Scientist: The target is a DUF3168 domain-containing protein from Bacillota, with this sequence: MNVLDKVYEVLGDKGAKLGFMPDEPDKMTGIFEYQASPLVHSFSGSDIVQNVQVRCRGATDEIAYQAAKSAVMALDRYHDDEVSILQNSAILDIGRDSKMRQEYTVNFTIRRY

The starting minibinder is: SPELSPEERDRLYRALVARLEQIVRDNPPESDPAMVARRLIARLPEKNTSEYLQDVARQYLPQ

Folding the sequences together gives this model.
């Protein structure tokens, strides 16, 4: 199972991109695999913990922040028979890009069964 | 989060800048980690509140 594909599916934002953010449109969400912590393994290797960052861009602060809030609402505490997903960071203000578009990041921990 | 004293905030701010600068040095300049780190370095002086510094620290500094 590809973790980024699973997060994309659960997020439910068809405009989101995996592993990159194109320069257009201004409102854009990127989903990135992120190794901020060591992986946690069981003796069988079936209990893997992986980190994912969601980065939300918008022309205004409100647009970008609401996109980040929507990602949290969709992903935090999500579970099914394949994964469980928990938010593991605040929604973090990372300022504006060169086109003055606001961005926020939020990180999630994915545990696979 | 509780408010940090001015001394605690200054100490945390300096630790964050040092860590983010390390990320910029240790990663390709066009990479995502380096780009996000540079944005944070620029943002910290604009949004230097106890809450914001602690939010960044939870992600970037050892707990």
């Amino acid at each position: 199972m590809n973790v980024l594909d699973k997060v994309y599916e659960v997020l439910g934002d068809k405009g989101a991109k995996l592993g990159f953010m194109p320069d257009e449109p201004d409102k854009m969400t990127g989903i990135f695999e992120y190794q901020a912590s060591p992986l946690v393994h069981s003796f069988s290797g079936s209990d893997i913990v992986q980190n994912v960052q969601v980065r939300c861009r918008g022309a205004t602060d409100e647009i970008a922040y609401q996109a980040a809030k929507s990602a949290v609402m969709a992903l935090d505490r999500y579970h099914d028979d394949e994964v469980s997903i928990l938010q593991n960071s605040a929604i973090l203000d990372i300022g504006r890009d060169s086109k003055m578009r606001q961005e926020y990041t939020v990180n999630f921990t994915i545990r696979r069964y | 989060s509780p408010e940090l004293s001015p001394e605690e905030r200054d100490r945390l701010y300096r630790a964050l800048v040092a860590r983010l600068e390390q990320i910029v040095r240790d990663n390709p300049p066009e990479s995502d980690p380096a780009m996000v780190a540079r944005r944070l370095i620029a943002r910290l002086p604009e949004k230097n509140t106890s809450e914001y510094l602690q939010d960044v620290a939870r992600q970037y500094l050892p707990q």

All structures and binding outcomes here are computed rather than measured.

The first trial changes binder Arg39 to Glu and Gln59 to Lys. Arg39 lies against target Ile94 and Asp97 and salt-bridges Glu103, while Gln59 only grazes the target. How would binding shift?

Colleague: It would likely weaken greatly, and no reliable pose emerges. Putting an acid beside target Asp97 and Glu103 probably turns attraction into repulsion, though Lys59 may contribute.

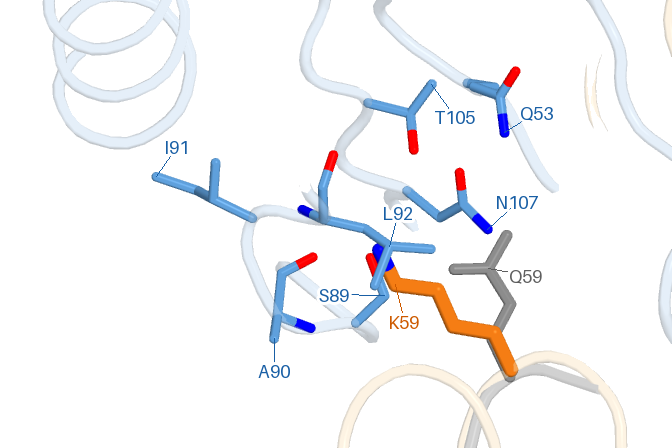
Gln59 to Lys, overlaid on the earlier pose near target Gln53, Ser89 and Leu92, with the old side chain gray, the new orange and target residues blue. The close-ups each come from a single predicted structure, whose polar contacts are dashed; the text follows the consensus of the predictions, so the two can differ.

Scientist: Next come Asp32 to Glu and Arg43 to Gln. Asp32 touches target Phe32 and pairs with Arg55; binder Arg43 pairs with target Asp93 and touches Gly95. True or false: this variant binds less tightly?

Colleague: True, predicted binding is much weaker. Glu32 keeps the same contacts, while Gln43 hydrogen-bonds to the backbone of target Asp93 and Gly95. The lost salt bridge is a plausible cost, as is binder Arg39 approaching the like-charged target Arg55.

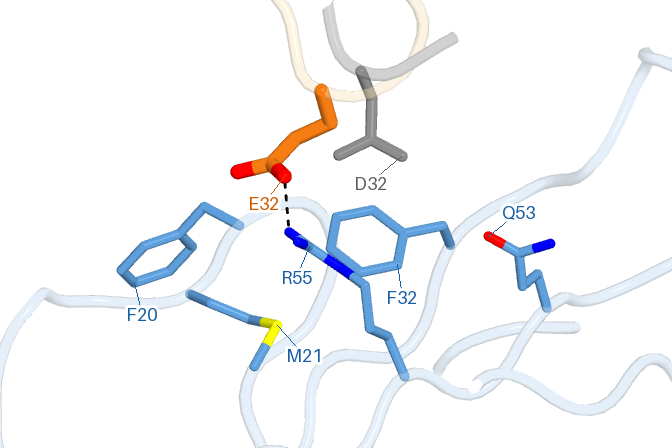
Asp32 to Glu, beside target Phe32, Gln53 and Arg55.

Scientist: Binder Tyr52 rests on target Asp93 and hydrogen-bonds to its backbone. Describe the change in predicted affinity from Tyr52 to Asn.

Colleague: Predicted affinity falls steeply, leaving no dependable pose. Asparagine is probably too short to supply a contact this design relies on.

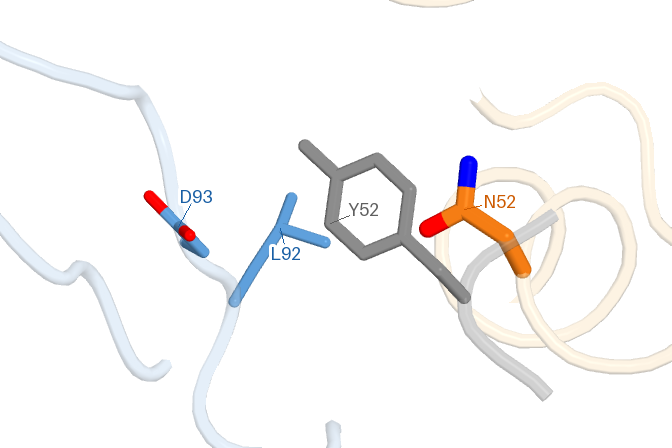
Tyr52 to Asn, near target Leu92 and Asp93.

Scientist: Now take Arg43 to His with Asp55 to Tyr. Arg43 pairs with target Asp93, and binder Asp55 touches target Ala90. Does the variant gain or lose affinity?

Colleague: It is predicted to lose a great deal, and its placement is uncertain. Short, mostly neutral histidine would struggle to keep the salt bridge, though the bulky tyrosine could also interfere.

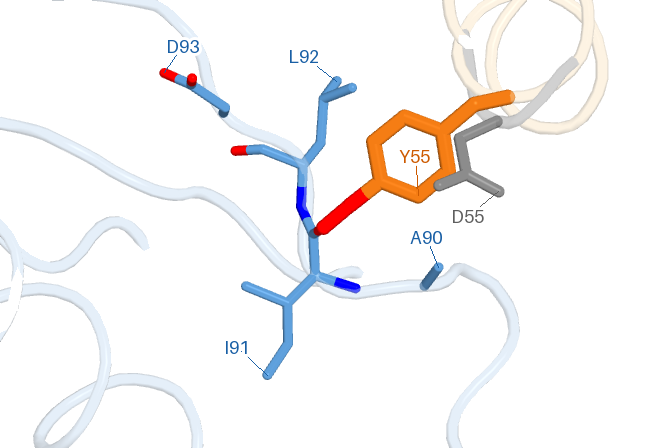
Asp55 to Tyr, near target Ala90, Ile91 and Leu92.

Scientist: Binder Arg43 and Lys47 both salt-bridge target Asp93. How would binding shift with Arg43 to Tyr and Lys47 to Arg?

Colleague: It would likely weaken sharply, with no trustworthy pose. Position 47 stays positive, so suspicion falls on the charge lost at 43, although neither replacement is isolated.

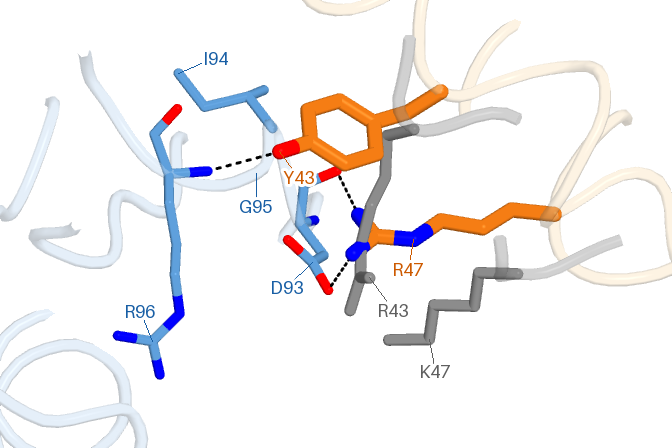
Arg43 to Tyr and Lys47 to Arg, along target Asp93 through Arg96.

Scientist: Binder Gln54 makes no lasting target contact. True or false: Gln54 to Arg loosens binding?

Colleague: True, modelled binding is weaker. Arg54 finds no steady partner either, and the pose shifts. The contacts do not explain the loss.

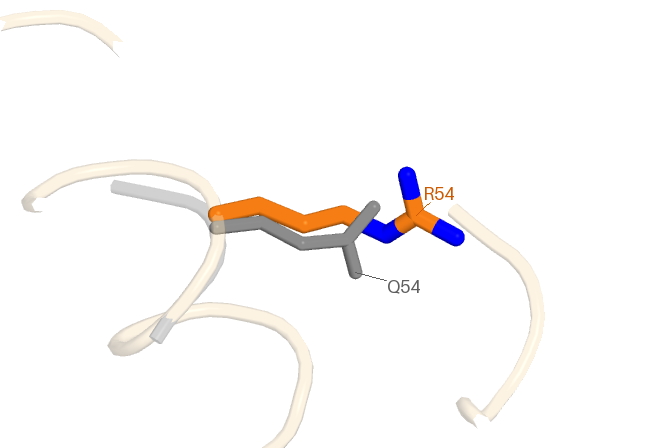
Gln54 to Arg, with the old binder overlaid on the new pose and no target residue close enough to draw.

Scientist: Describe the effect of Arg39 to His with Tyr60 to Phe. Arg39 pairs with target Glu103, and binder Tyr60 brushes target Tyr34 and Leu92.

Colleague: Predicted affinity falls a long way, without a reliable pose, so the starting sequence remains the working design. Histidine probably lacks the reach and charge for target Glu103, though losing the tyrosine hydroxyl may matter too.

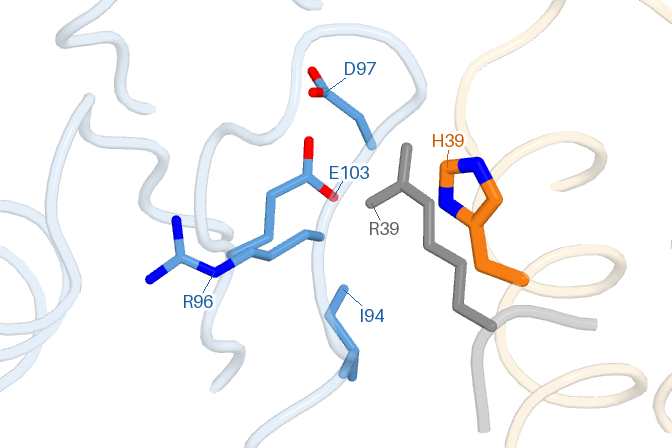
Arg39 to His, near target Ile94, Asp97 and Glu103.

Scientist: This trial combines Asp32 to Asn with Tyr52 to Asn. The old residues contact target Phe32 and Arg55, and target Asp93, respectively. Is affinity gained or lost?

Colleague: A large gain is predicted, and this becomes the working design. Asn32 stays against target Phe32 and hydrogen-bonds to Gln53 and Arg55, while binder Asn52 has no steady contact. Binder Val36, Arg39 and Arg43 add packing against target Thr105, Arg96 and Asp93, respectively.

Since Tyr52 to Asn alone does badly, Asn32 makes the difference in this background. Its amide can both donate and accept hydrogen bonds, which may seat the helix better than the salt bridge does. Whether Asn52 helps alongside it is unknown.

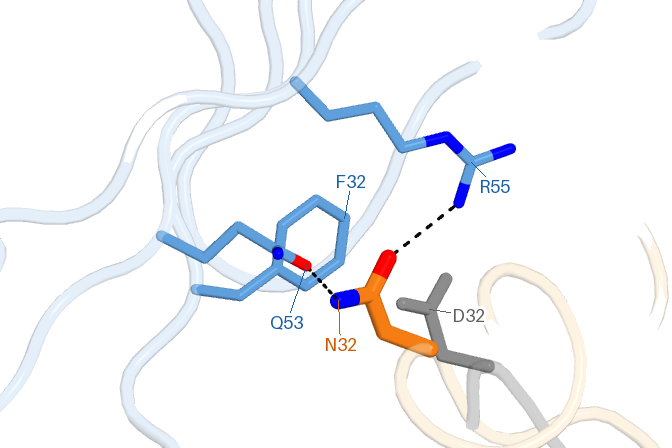
Asp32 to Asn, beside target Phe32, Gln53 and Arg55.

Scientist: Binder Lys47 now rests on target Asp93 as well as pairing with it, while binder Gln54 remains unengaged. How would binding shift with Lys47 to Glu and Gln54 to Ser?

Colleague: It would likely weaken greatly. Neither new residue holds a target contact, and binder Arg39 stops packing against target Arg96. Reversing the charge that faces target Asp93 is the likelier cause.

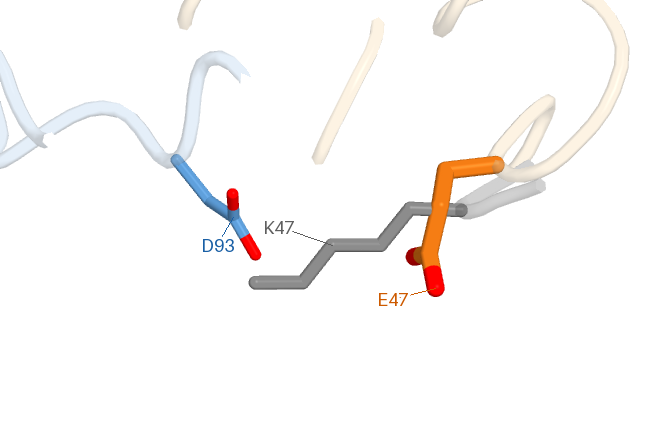
Lys47 to Glu, near target Asp93.

Scientist: Pair Lys47 to Glu with Gln59 to Asn instead. Lys47 bridges to target Asp93, and binder Gln59 now hydrogen-bonds to target Tyr34 and touches Leu92. True or false: this binds less tightly than the working design?

Colleague: True, by a wide predicted margin. Asn59 makes backbone-mediated hydrogen bonds with target Tyr34 and Asn88 and touches Ser89. Binder Glu47, however, sits near target Asp93, where repulsion may outweigh those contacts.

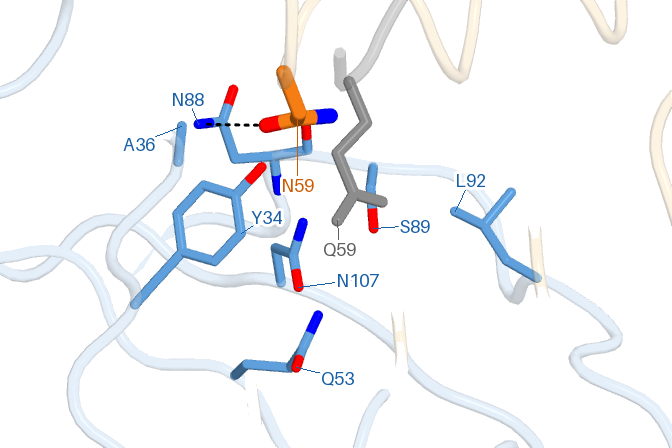
Gln59 to Asn, among target Tyr34, Asn88, Ser89 and Leu92.

Scientist: Binder Met35 now only skims target Arg55. Describe the change in predicted affinity from Met35 to Tyr.

Colleague: Predicted affinity rises, and Tyr35 joins Asn32 and Asn52 in the working design. It lies against target Arg55 and Glu103 and hydrogen-bonds to the latter. Tyrosine plausibly suits both neighbours, offering a broad ring to the arginine and a hydroxyl to the acid.

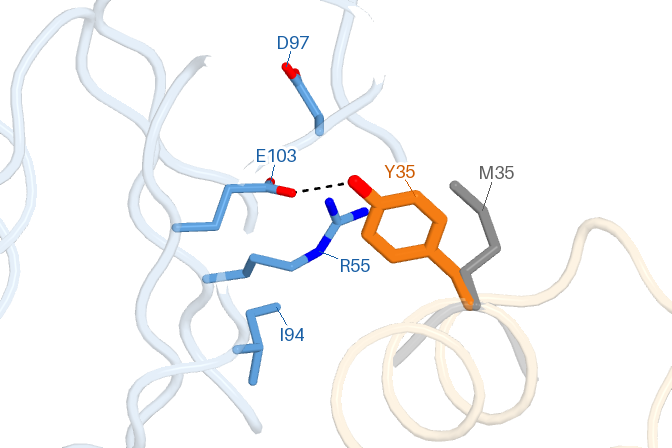
Met35 to Tyr, beside target Arg55 and Glu103.

Scientist: With Tyr35 holding those contacts and binder Leu40 against target Ile94, do Tyr35 to Glu and Leu40 to Lys gain or lose affinity?

Colleague: Together they are predicted to lose heavily. Glu35 hardly reaches target Arg55. Binder Lys40 touches target Ile94 and hydrogen-bonds to the Asp93 backbone, but binder Arg39 loses its hold on target Arg96. Removing the ring and putting a charge against a hydrophobic surface could both be costly.

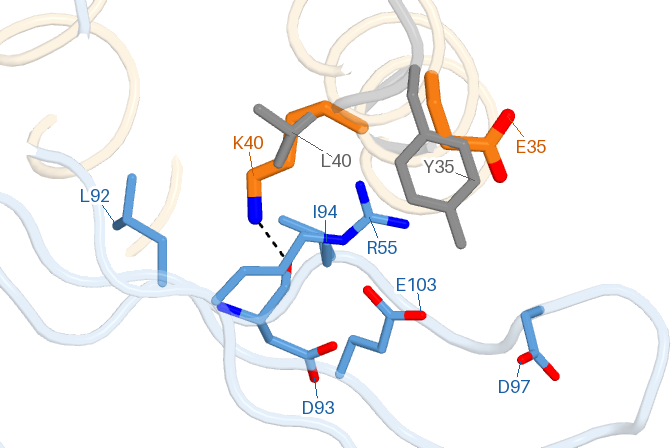
Tyr35 to Glu and Leu40 to Lys, near target Arg55, Asp93, Ile94 and Glu103.

Scientist: How would binding shift with Tyr35 to Phe and Arg39 to Trp? Both old residues engage target Glu103, and Arg39 also hydrogen-bonds to the target backbone at Ile94, Gly95 and Arg96.

Colleague: It would likely weaken severely, with no convincing pose. Phenylalanine lacks the hydroxyl, and tryptophan cannot reproduce arginine's charge and multiple hydrogen bonds, so that polar network probably collapses.

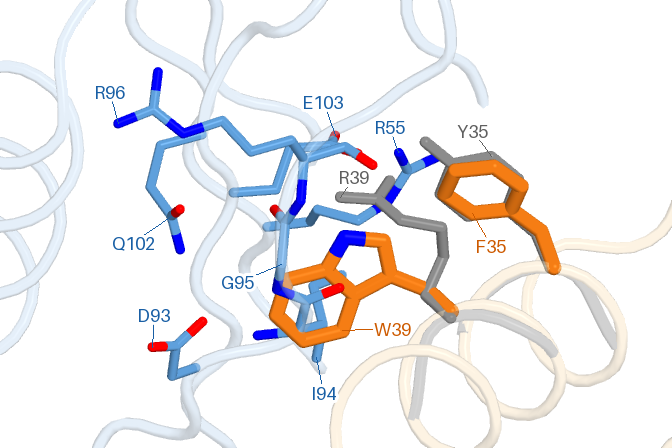
Arg39 to Trp and Tyr35 to Phe, overlaid on the earlier pose near target Arg55, Ile94 and Glu103.

Scientist: Consider Lys47 to Val alone, at the binder loop position that pairs with target Asp93. True or false: it binds less tightly?

Colleague: True, computed binding is far weaker. Val47 makes no steady contact, although binder Val56 gains contact with target Leu92, and binder Gln59 with target Ser89 and Asn107. This single replacement suggests that losing the salt bridge is costly even without introducing repulsion.

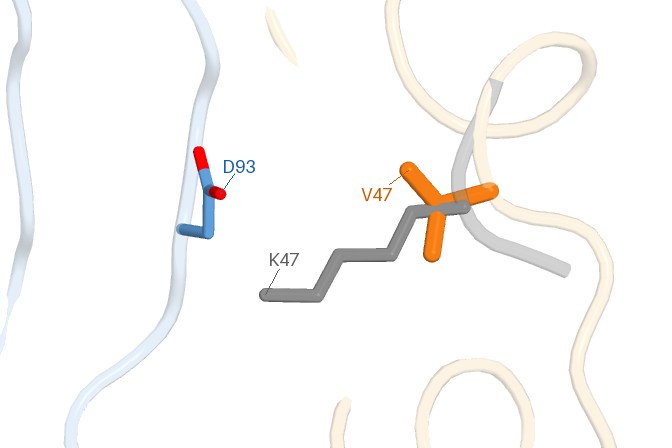
Lys47 to Val, near target Asp93.

Scientist: Describe the effect of Lys47 to Asp with Val56 to Pro. Lys47 pairs with target Asp93, while binder Val56 lightly touches target Leu92.

Colleague: Predicted affinity falls sharply. Pro56 settles against target Leu92, but binder Asp47 has no steady partner. The missing salt bridge again fits, and proline may also strain the third helix.

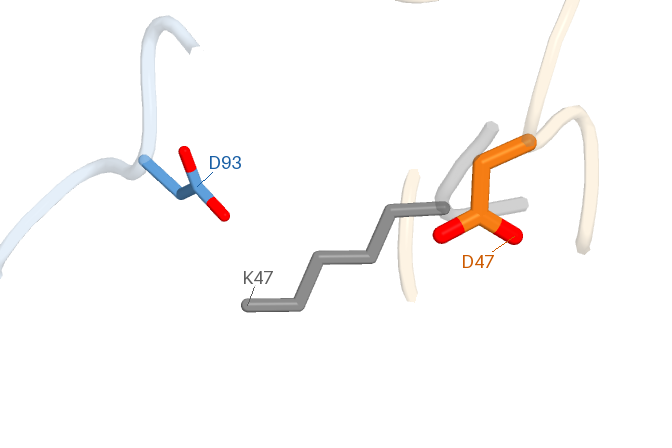
Lys47 to Asp, near target Asp93.

Scientist: Binder Arg43 lies along target Asp93 through Gly95, pairing with the acid, and binder Asp55 touches target Ala90. Is affinity gained or lost with Arg43 to Glu and Asp55 to Glu?

Colleague: A large loss is predicted. Glu55 adds a hydrogen bond to the backbone of target Ala90. Binder Glu43 still touches target Ile94 and Gly95 but brings negative charge beside Asp93, suggesting that packing cannot make up for mismatched charge.

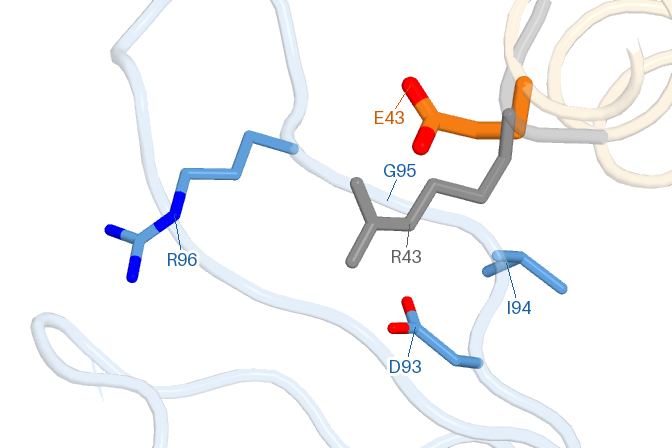
Arg43 to Glu, along target Asp93 through Arg96.

Scientist: Binder Tyr60 just brushes target Tyr34, Gln53 and Leu92. How would binding shift with Tyr60 to Gly?

Colleague: It would likely weaken greatly. Gly60 only grazes target Leu92, and binder Lys47 loses its packing against target Asp93, though binder Leu40, Val56 and Gln59 gain contacts. These changes hardly explain so large a loss; glycine may destabilize the helix or remove support within the binder.

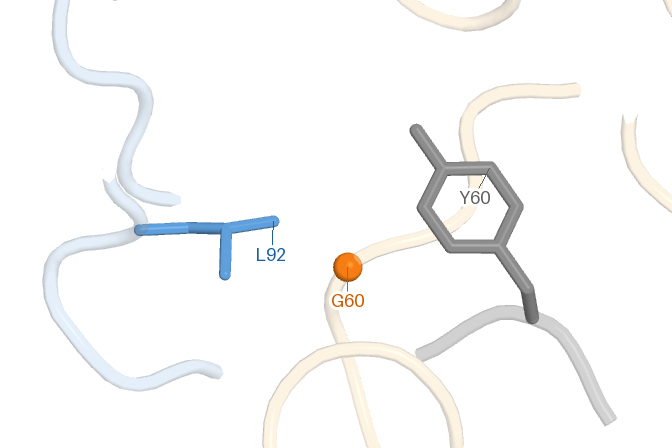
Tyr60 to Gly near target Leu92, with the old binder overlaid on the new pose.

Scientist: Which design comes out best overall?

Colleague: The one carrying Asp32 to Asn, Met35 to Tyr and Tyr52 to Asn. It is predicted to bind far better than the start, with a confidently modelled interface: SPELSPEERDRLYRALVARLEQIVRDNPPESNPAYVARRLIARLPEKNTSENLQDVARQYLPQ

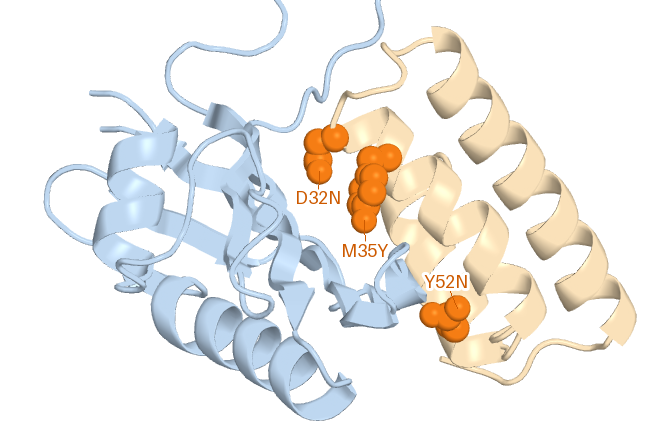
The final complex, with the target pale blue, the binder pale orange and side chains that differ from the start as orange spheres.

Scientist: What does this target want from a binder?

Colleague: The predictions favor long, positive side chains facing its acidic strands: binder Arg39 for target Glu103 and the Ile94 to Arg96 backbone, and binder Arg43 and Lys47 for target Asp93. Around target Arg55, they favor neutral hydrogen-bonding residues, with binder Asn32 (seen only alongside Asn52) also reaching target Gln53, and binder Tyr35 reaching target Glu103. Hydrophobic Val36 and Leu40 on the binder cover target Ile94, while binder Asp55 and Gln59 rest on target Ala90 and Leu92.

They disfavor every variant tried that removes or reverses the positive charge at binder positions 39, 43 or 47, though only 47 is tested alone. They also argue against Arg54 and Gly60 in the binder and, less certainly because these come in paired replacements, against Glu35, Lys40 and Pro56.